# Designing a minibinder for a TfoX N-terminal domain-containing protein

The target is a TfoX N-terminal domain-containing protein from Hyphomicrobiales.

Target sequence: MDAEGIRELFADILPVRVRRLFGGLGVYDGEMIFALVFKGDIYLKTSPATLEHFVAAGCRPFTYEARSRERALGYWSLPDAALDDTDTLRIWTNLAREAARQKASRLKPRGSRLRPPLP

Starting binder: GPDDEPVELYVAYDPETEELLVYINGELVVRVPGAKPKKPGRVRMTRRFARDLVDLSKRNKEEFLEILNALLD

Here is the predicted structure of the unmutated complex.
């Protein structure tokens, strides 16, 4: 799917910006990247908080081989059902945008350390 | 083609200028102000991938760091 096809796919959800990235395309909400397109497949940004949804749906991670290991780069495939249903696509797209926002703002500590409980 | 050739990306940090430094095959190609890698390191990739990482460092520093740290982890 080329850049025009990607803009059309997301048109009912948000106006996306599309740029070349990693031999494919990056998909942006303003300046915030939330998806990659590689070899015709769409991959959505994930976070630890959203990842369980992608695993449960049978999605696959986008990986790159580096230092003799496959490295997951924080993007997981879009379920095929989303390509045929705008409401489904909106749900998954909003998960990706939330994951992208979470990582952009993740500089604060979550809380103080707790003492281990006594035996 | 030449974009598919392997290159070595080397990542270092200059504490005096507080800049992340990126070298491709030993040549400094970009300084990223206000960025610090979790650790310095070397990783092989295609020239195309390295170029796109460098371009990303100029447009989206946070995503660049996240991807870079994942590659070097």

Every structure and binding outcome described here is predicted by computation rather than measured.

## The first helix and the chain's end

Problem: What do the binder mutations D52F and L53Y do in the first helix?

Solution: They are predicted to weaken binding, so the starting design remains the parent sequence. Binder D52 rests against target L21 and F22 and hydrogen-bonds to the latter's backbone, while binder L53 also meets F22. The variant has no reliable pose; two aromatic rings may crowd this patch.

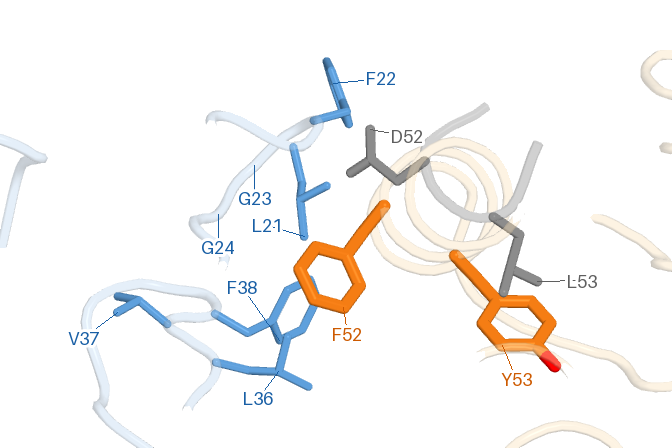
D52F and L53Y near target L21, F22 and G23, with old side chains gray, new ones orange and target residues blue. Throughout, dashed lines are the polar contacts of just the one model drawn; some don't hold up in repeat predictions, and the text doesn't count them.

Problem: How do K61P, in the second helix, and D73Q, at the C-terminus, fare?

Solution: They are predicted to strengthen binding, and both enter the parent sequence. Binder position 61 has no lasting target contact either way, and position 73 trades a backbone hydrogen bond to target R71 for glancing contact with R67 and R71. These contacts do not explain the gain, though proline may stabilize the helix's start.

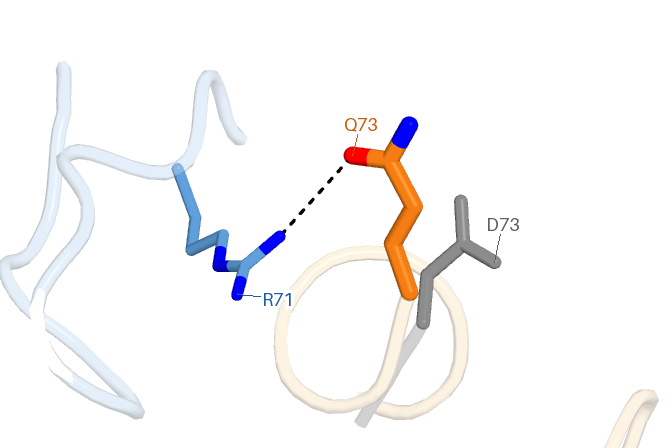
D73Q beside target R71.

Problem: What follows from F49R in the first helix and E62K in the second?

Solution: This step is predicted to be severely damaging and is discarded. Binder F49 lies against target F22 and Y64, whereas binder E62 only grazes target K103. The variant cannot be placed confidently. Putting charge into an aromatic cluster is a plausible cause, as is bringing two lysines together.

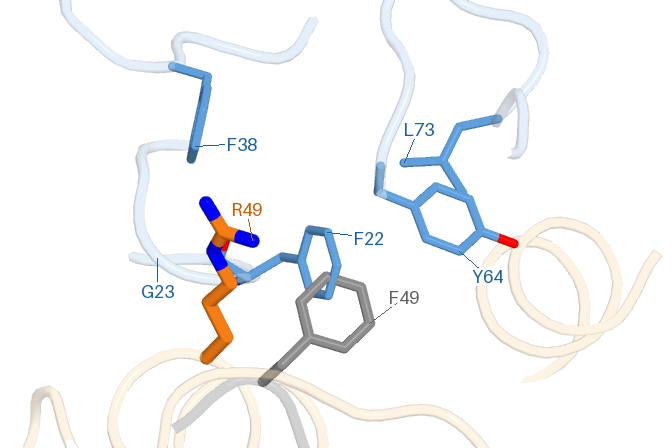
F49R among target F22, Y64 and L73.

Problem: What does R59T do at the end of the first helix?

Solution: The variant is predicted to bind more tightly and becomes the parent sequence. Binder R59 sits against target R19, pairing two positive charges. Threonine makes no persistent contact, so the benefit probably comes from removing repulsion.

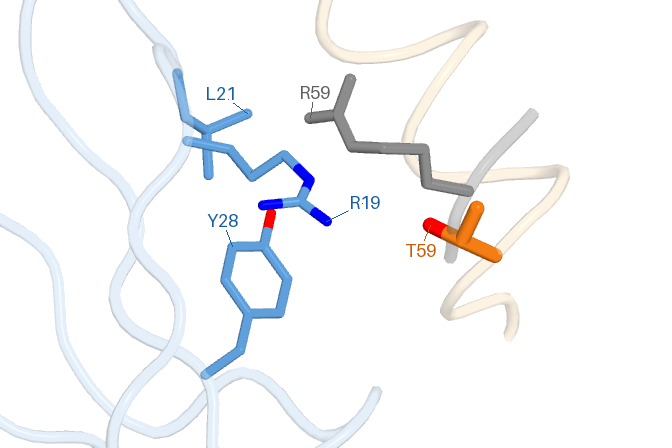
R59T near target R19, L21 and Y28.

## The second helix and its neighbors

Problem: How does the binder respond to K39G in a loop and L72I in the second helix?

Solution: Predicted binding weakens sharply, and neither is kept. Binder position 39 loses a faint contact with target R67, while position 72 keeps its backbone hydrogen bond to that residue. Binder V43 also leaves target A66. Such modest changes do not readily explain so large a loss.

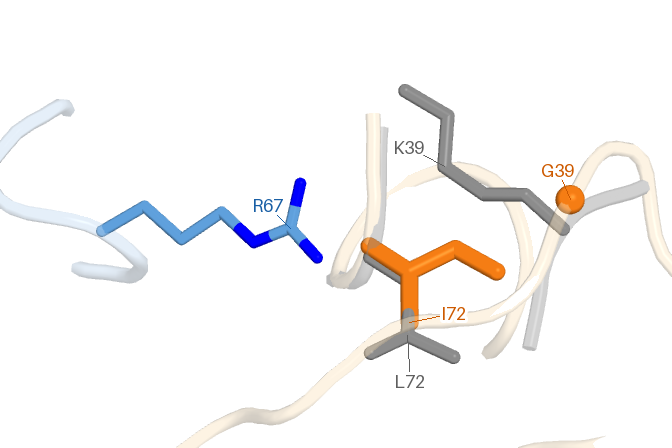
L72I and K39G with target R67.

Problem: What happens with E62Y and A70L, both in the second helix?

Solution: They are predicted to weaken binding and are dropped. In this parent sequence, binder E62 lies along target K103, R106 and L107, hydrogen-bonding to the L107 backbone; tyrosine merely brushes K103. Binder L70 gains packing with target L73, and binder E66 with target K103, apparently too little to compensate.

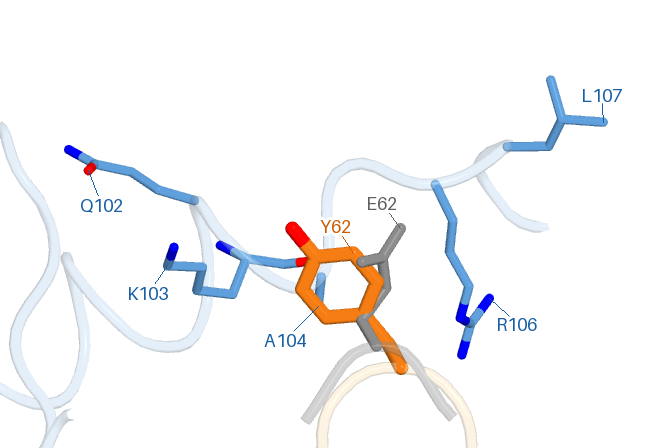
E62Y beside target K103, R106 and L107.

Problem: What about E63M and L71Y in the same helix?

Solution: The variant is predicted to bind far more weakly, so the parent sequence stands. Binder E63 forms a salt bridge with target K45 and a hydrogen bond with Y75; methionine offers only packing, against target L21, L73 and Y75. At binder position 71, tyrosine keeps target A66 and adds a backbone hydrogen bond to R67, but loses Y64 and L73. The pose shifts, and the binder's fourth strand loses its hold on target Y64 and A66. Either mutation could be responsible.

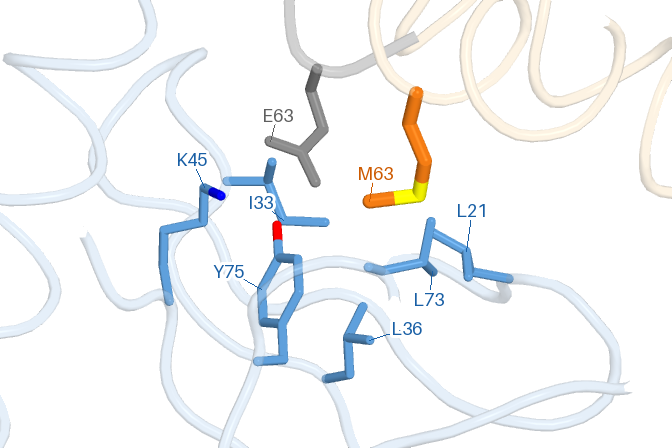
E63M among target L21, K45, L73 and Y75.

Problem: What comes of M45L, in the fourth strand, with A70F?

Solution: This step is predicted to be very damaging and is set aside. Binder M45 leans on target Y64, and binder A70 skims target R71, A72 and L73. No dependable pose emerges. Branched leucine may fit poorly, or phenylalanine may lack room.

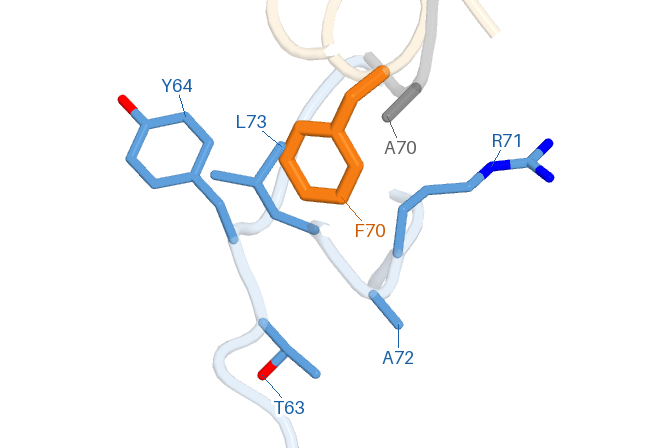
A70F near target R71, A72 and L73.

## Around target F22 and K45

Problem: How do R42K, in the fourth strand, and D52L affect binding?

Solution: They are predicted to weaken it greatly and are not retained. Binder R42 has only marginal contact with target R67, while binder D52 hydrogen-bonds to the target F22 backbone. The variant's placement is uncertain. Leucine's bulk may suit this spot poorly, as phenylalanine's might, but neither is tested alone.

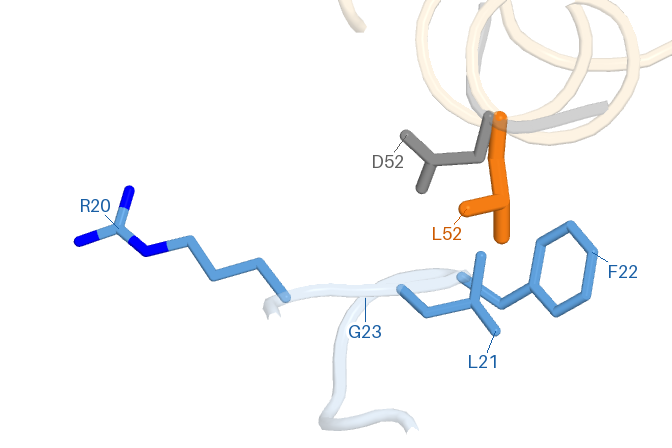
D52L near target L21, F22 and G23, with the variant laid onto the earlier design's pose.

Problem: What do the loop mutation A35L and the second-helix mutation I67V do?

Solution: The variant is predicted to bind more weakly and is dropped. Binder I67 reaches target F22 and L73, but the shorter valine reaches only L73, possibly leaving a gap. Binder position 35 also loses a light touch on target L107.

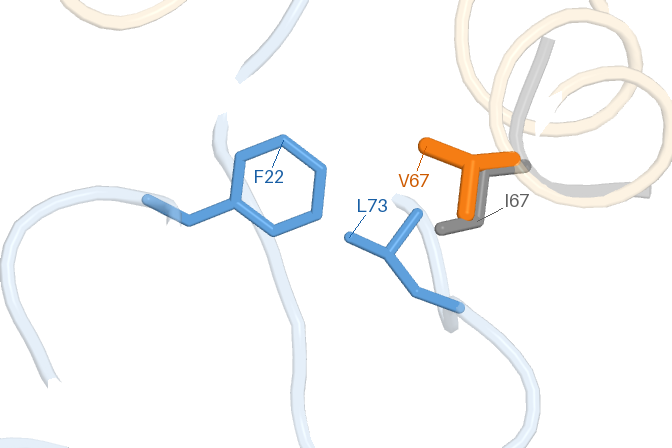
I67V with target F22 and L73.

Problem: What if F49I is combined with E63P?

Solution: The pair is predicted to be severely damaging, leaving the parent sequence unchanged. It removes both the ring that meets target F22 and Y64 and the carboxylate that meets target K45 and Y75. Proline may also distort the helix here, and no convincing pose results.

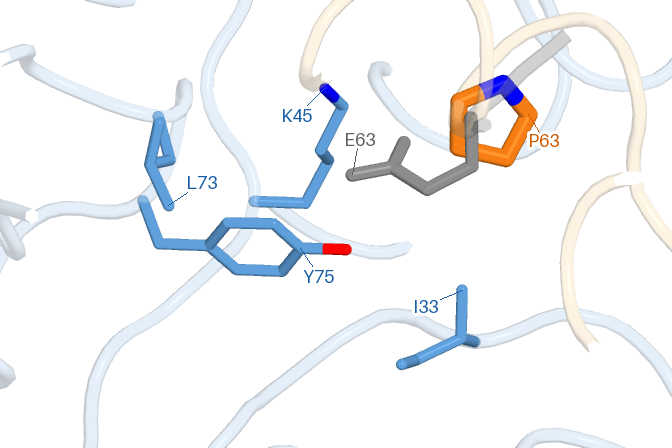
E63P near target K45 and Y75, with the variant laid onto the earlier design's pose.

Problem: What does F49V do alone?

Solution: It is predicted to weaken binding greatly and is discarded. Valine still touches target F22 but misses Y64, and binder M45 and T46 lose that tyrosine too. Binder D52 leaves target F22, and new contacts elsewhere do not compensate. The phenylalanine ring seems to tie the two target aromatics into one interface.

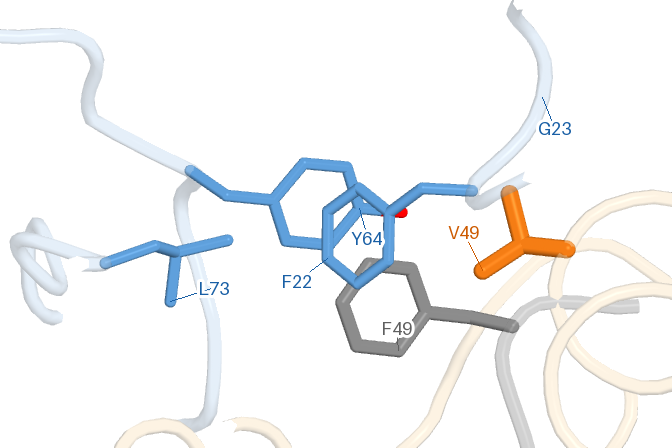
F49V among target F22, Y64 and L73.

Problem: How do E63D and L65V fare in the second helix?

Solution: Binding is predicted to be much weaker, so neither is kept. Binder L65 has no regular target contact, and the variant has no trustworthy pose. Aspartate preserves the charge but may be too short for target K45 and Y75; valine could also destabilize the helix.

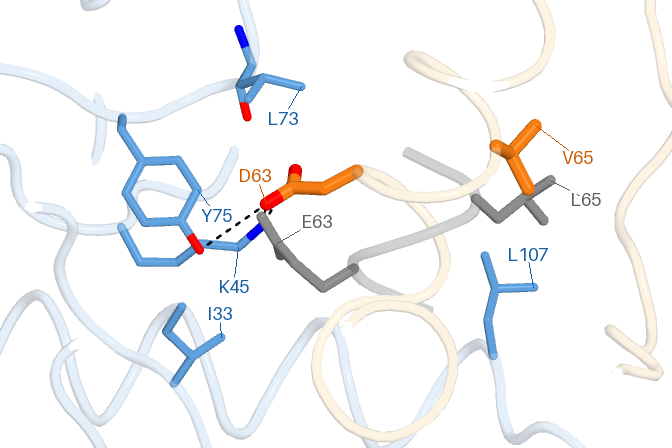
E63D and L65V with target K45, Y75 and L107.

Problem: What is the effect of L56W in the first helix?

Solution: It is predicted to be highly damaging and is dropped. Binder L56 nestles against target F22, and with tryptophan the binder cannot be positioned reliably. The large ring probably does not fit.

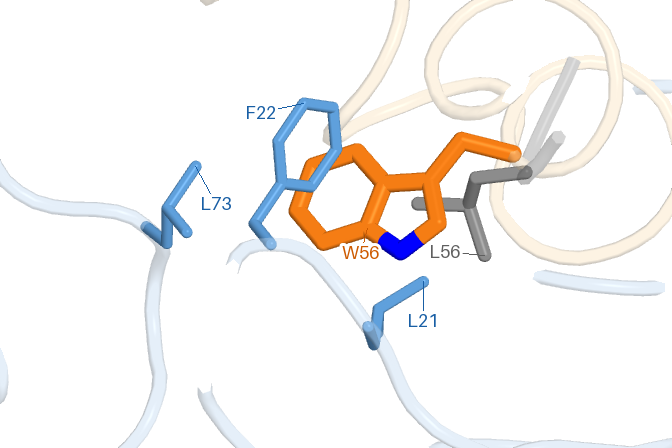
L56W near target L21, F22 and L73.

## The C-terminus and the helix faces

Problem: What happens when Q73D restores the original terminal residue?

Solution: It is predicted to be tolerated, with little change, and the parent sequence keeps Q73. Both residues now make a backbone hydrogen bond to target R71, although the pose shifts and binder E66 gains packing with target K103. This suggests that K61P supplies the earlier gain.

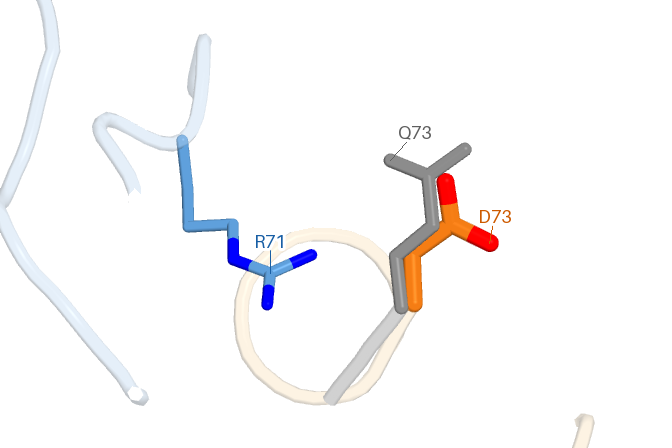
Q73D beside target R71.

Problem: What does E63T do alone?

Solution: The variant is predicted to bind far more weakly and is discarded. Binder E63 fits against target I33, K45 and Y75, whereas threonine yields no credible pose. Short and uncharged, it cannot form the salt bridge, which supports a need for glutamate here.

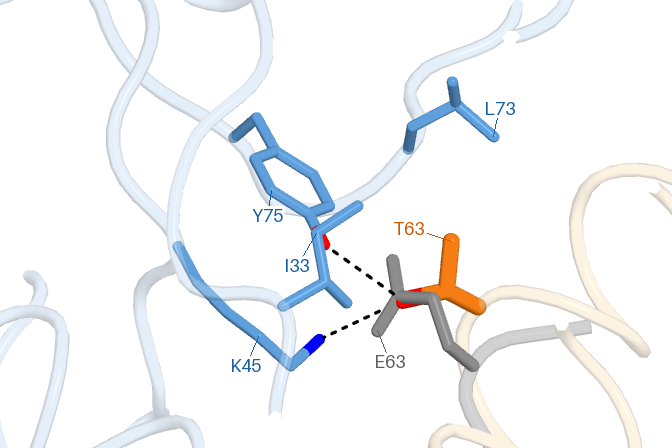
E63T among target I33, K45 and Y75.

Problem: What results from K39Q in the loop and D52G in the first helix?

Solution: This step is predicted to strengthen binding greatly, and both mutations join the parent sequence. Binder position 39 loses its faint contact with target R67. Binder G52 only grazes target L21 and F22, giving up aspartate's hydrogen bond. The pose shifts, bringing binder R48 onto target F22 and G23, and binder L56 onto target I33. Removing a side chain may let the helix settle closer, though K39Q could contribute.

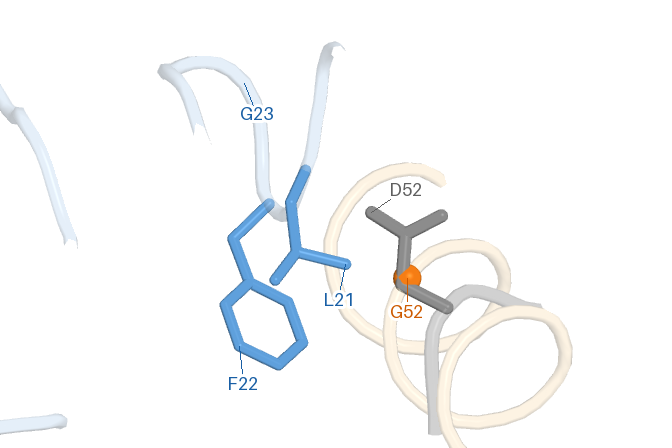
D52G beside target L21, F22 and G23.

Problem: How does R48Q fare in the first helix?

Solution: Predicted binding is essentially unchanged, and the parent sequence keeps R48. Both side chains lie against target F22 and G23, so packing appears to matter more than charge.

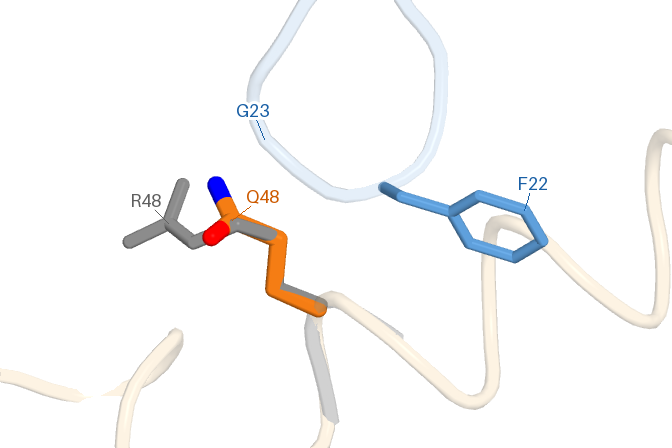
R48Q near target F22 and G23, with the old binder laid onto the new pose.

## What this target wants

The best design carries K39Q, D52G, R59T, K61P and D73Q. It is predicted to bind far more tightly than the start, with a confidently modelled interface.

Final binder: GPDDEPVELYVAYDPETEELLVYINGELVVRVPGAKPKQPGRVRMTRRFARGLVDLSKTNPEEFLEILNALLQ

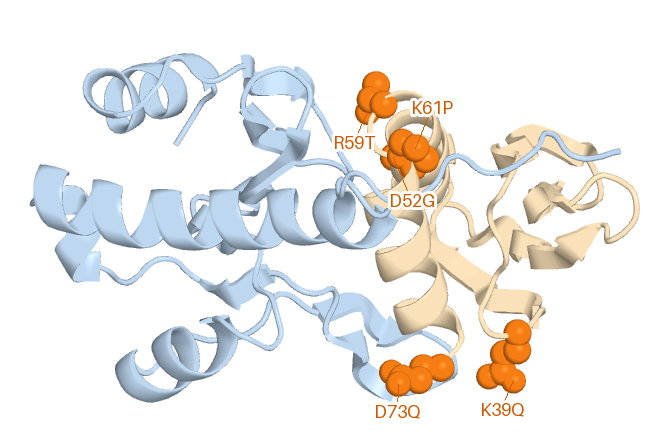
The final complex, with the target pale blue, the binder pale orange and side chains that differ from the start as orange spheres.

The predictions favor a hydrophobic center, with binder F49 spanning target F22, Y64 and L73, supported by aliphatic binder residues L53, L56, I67 and L71. Alongside, binder V43 and M45 meet target A66 and Y64, while binder T46, L72 and Q73 supply backbone hydrogen bonds.

They also favor acidic partners for the target's lysines: glutamate at binder position 63 for target K45 and Y75, with binder E66 bridging target K45 and K103, and binder E62 resting on the latter. Neutral threonine is preferred to arginine at binder position 59. Glycine at 52 and proline at 61 look advantageous, though each arrives with a second mutation.

The predictions argue against valine at binder position 49, tryptophan at 56 and replacing E63. Less certainly, since the evidence comes from paired mutations, they discourage bulky side chains at 52 and 70.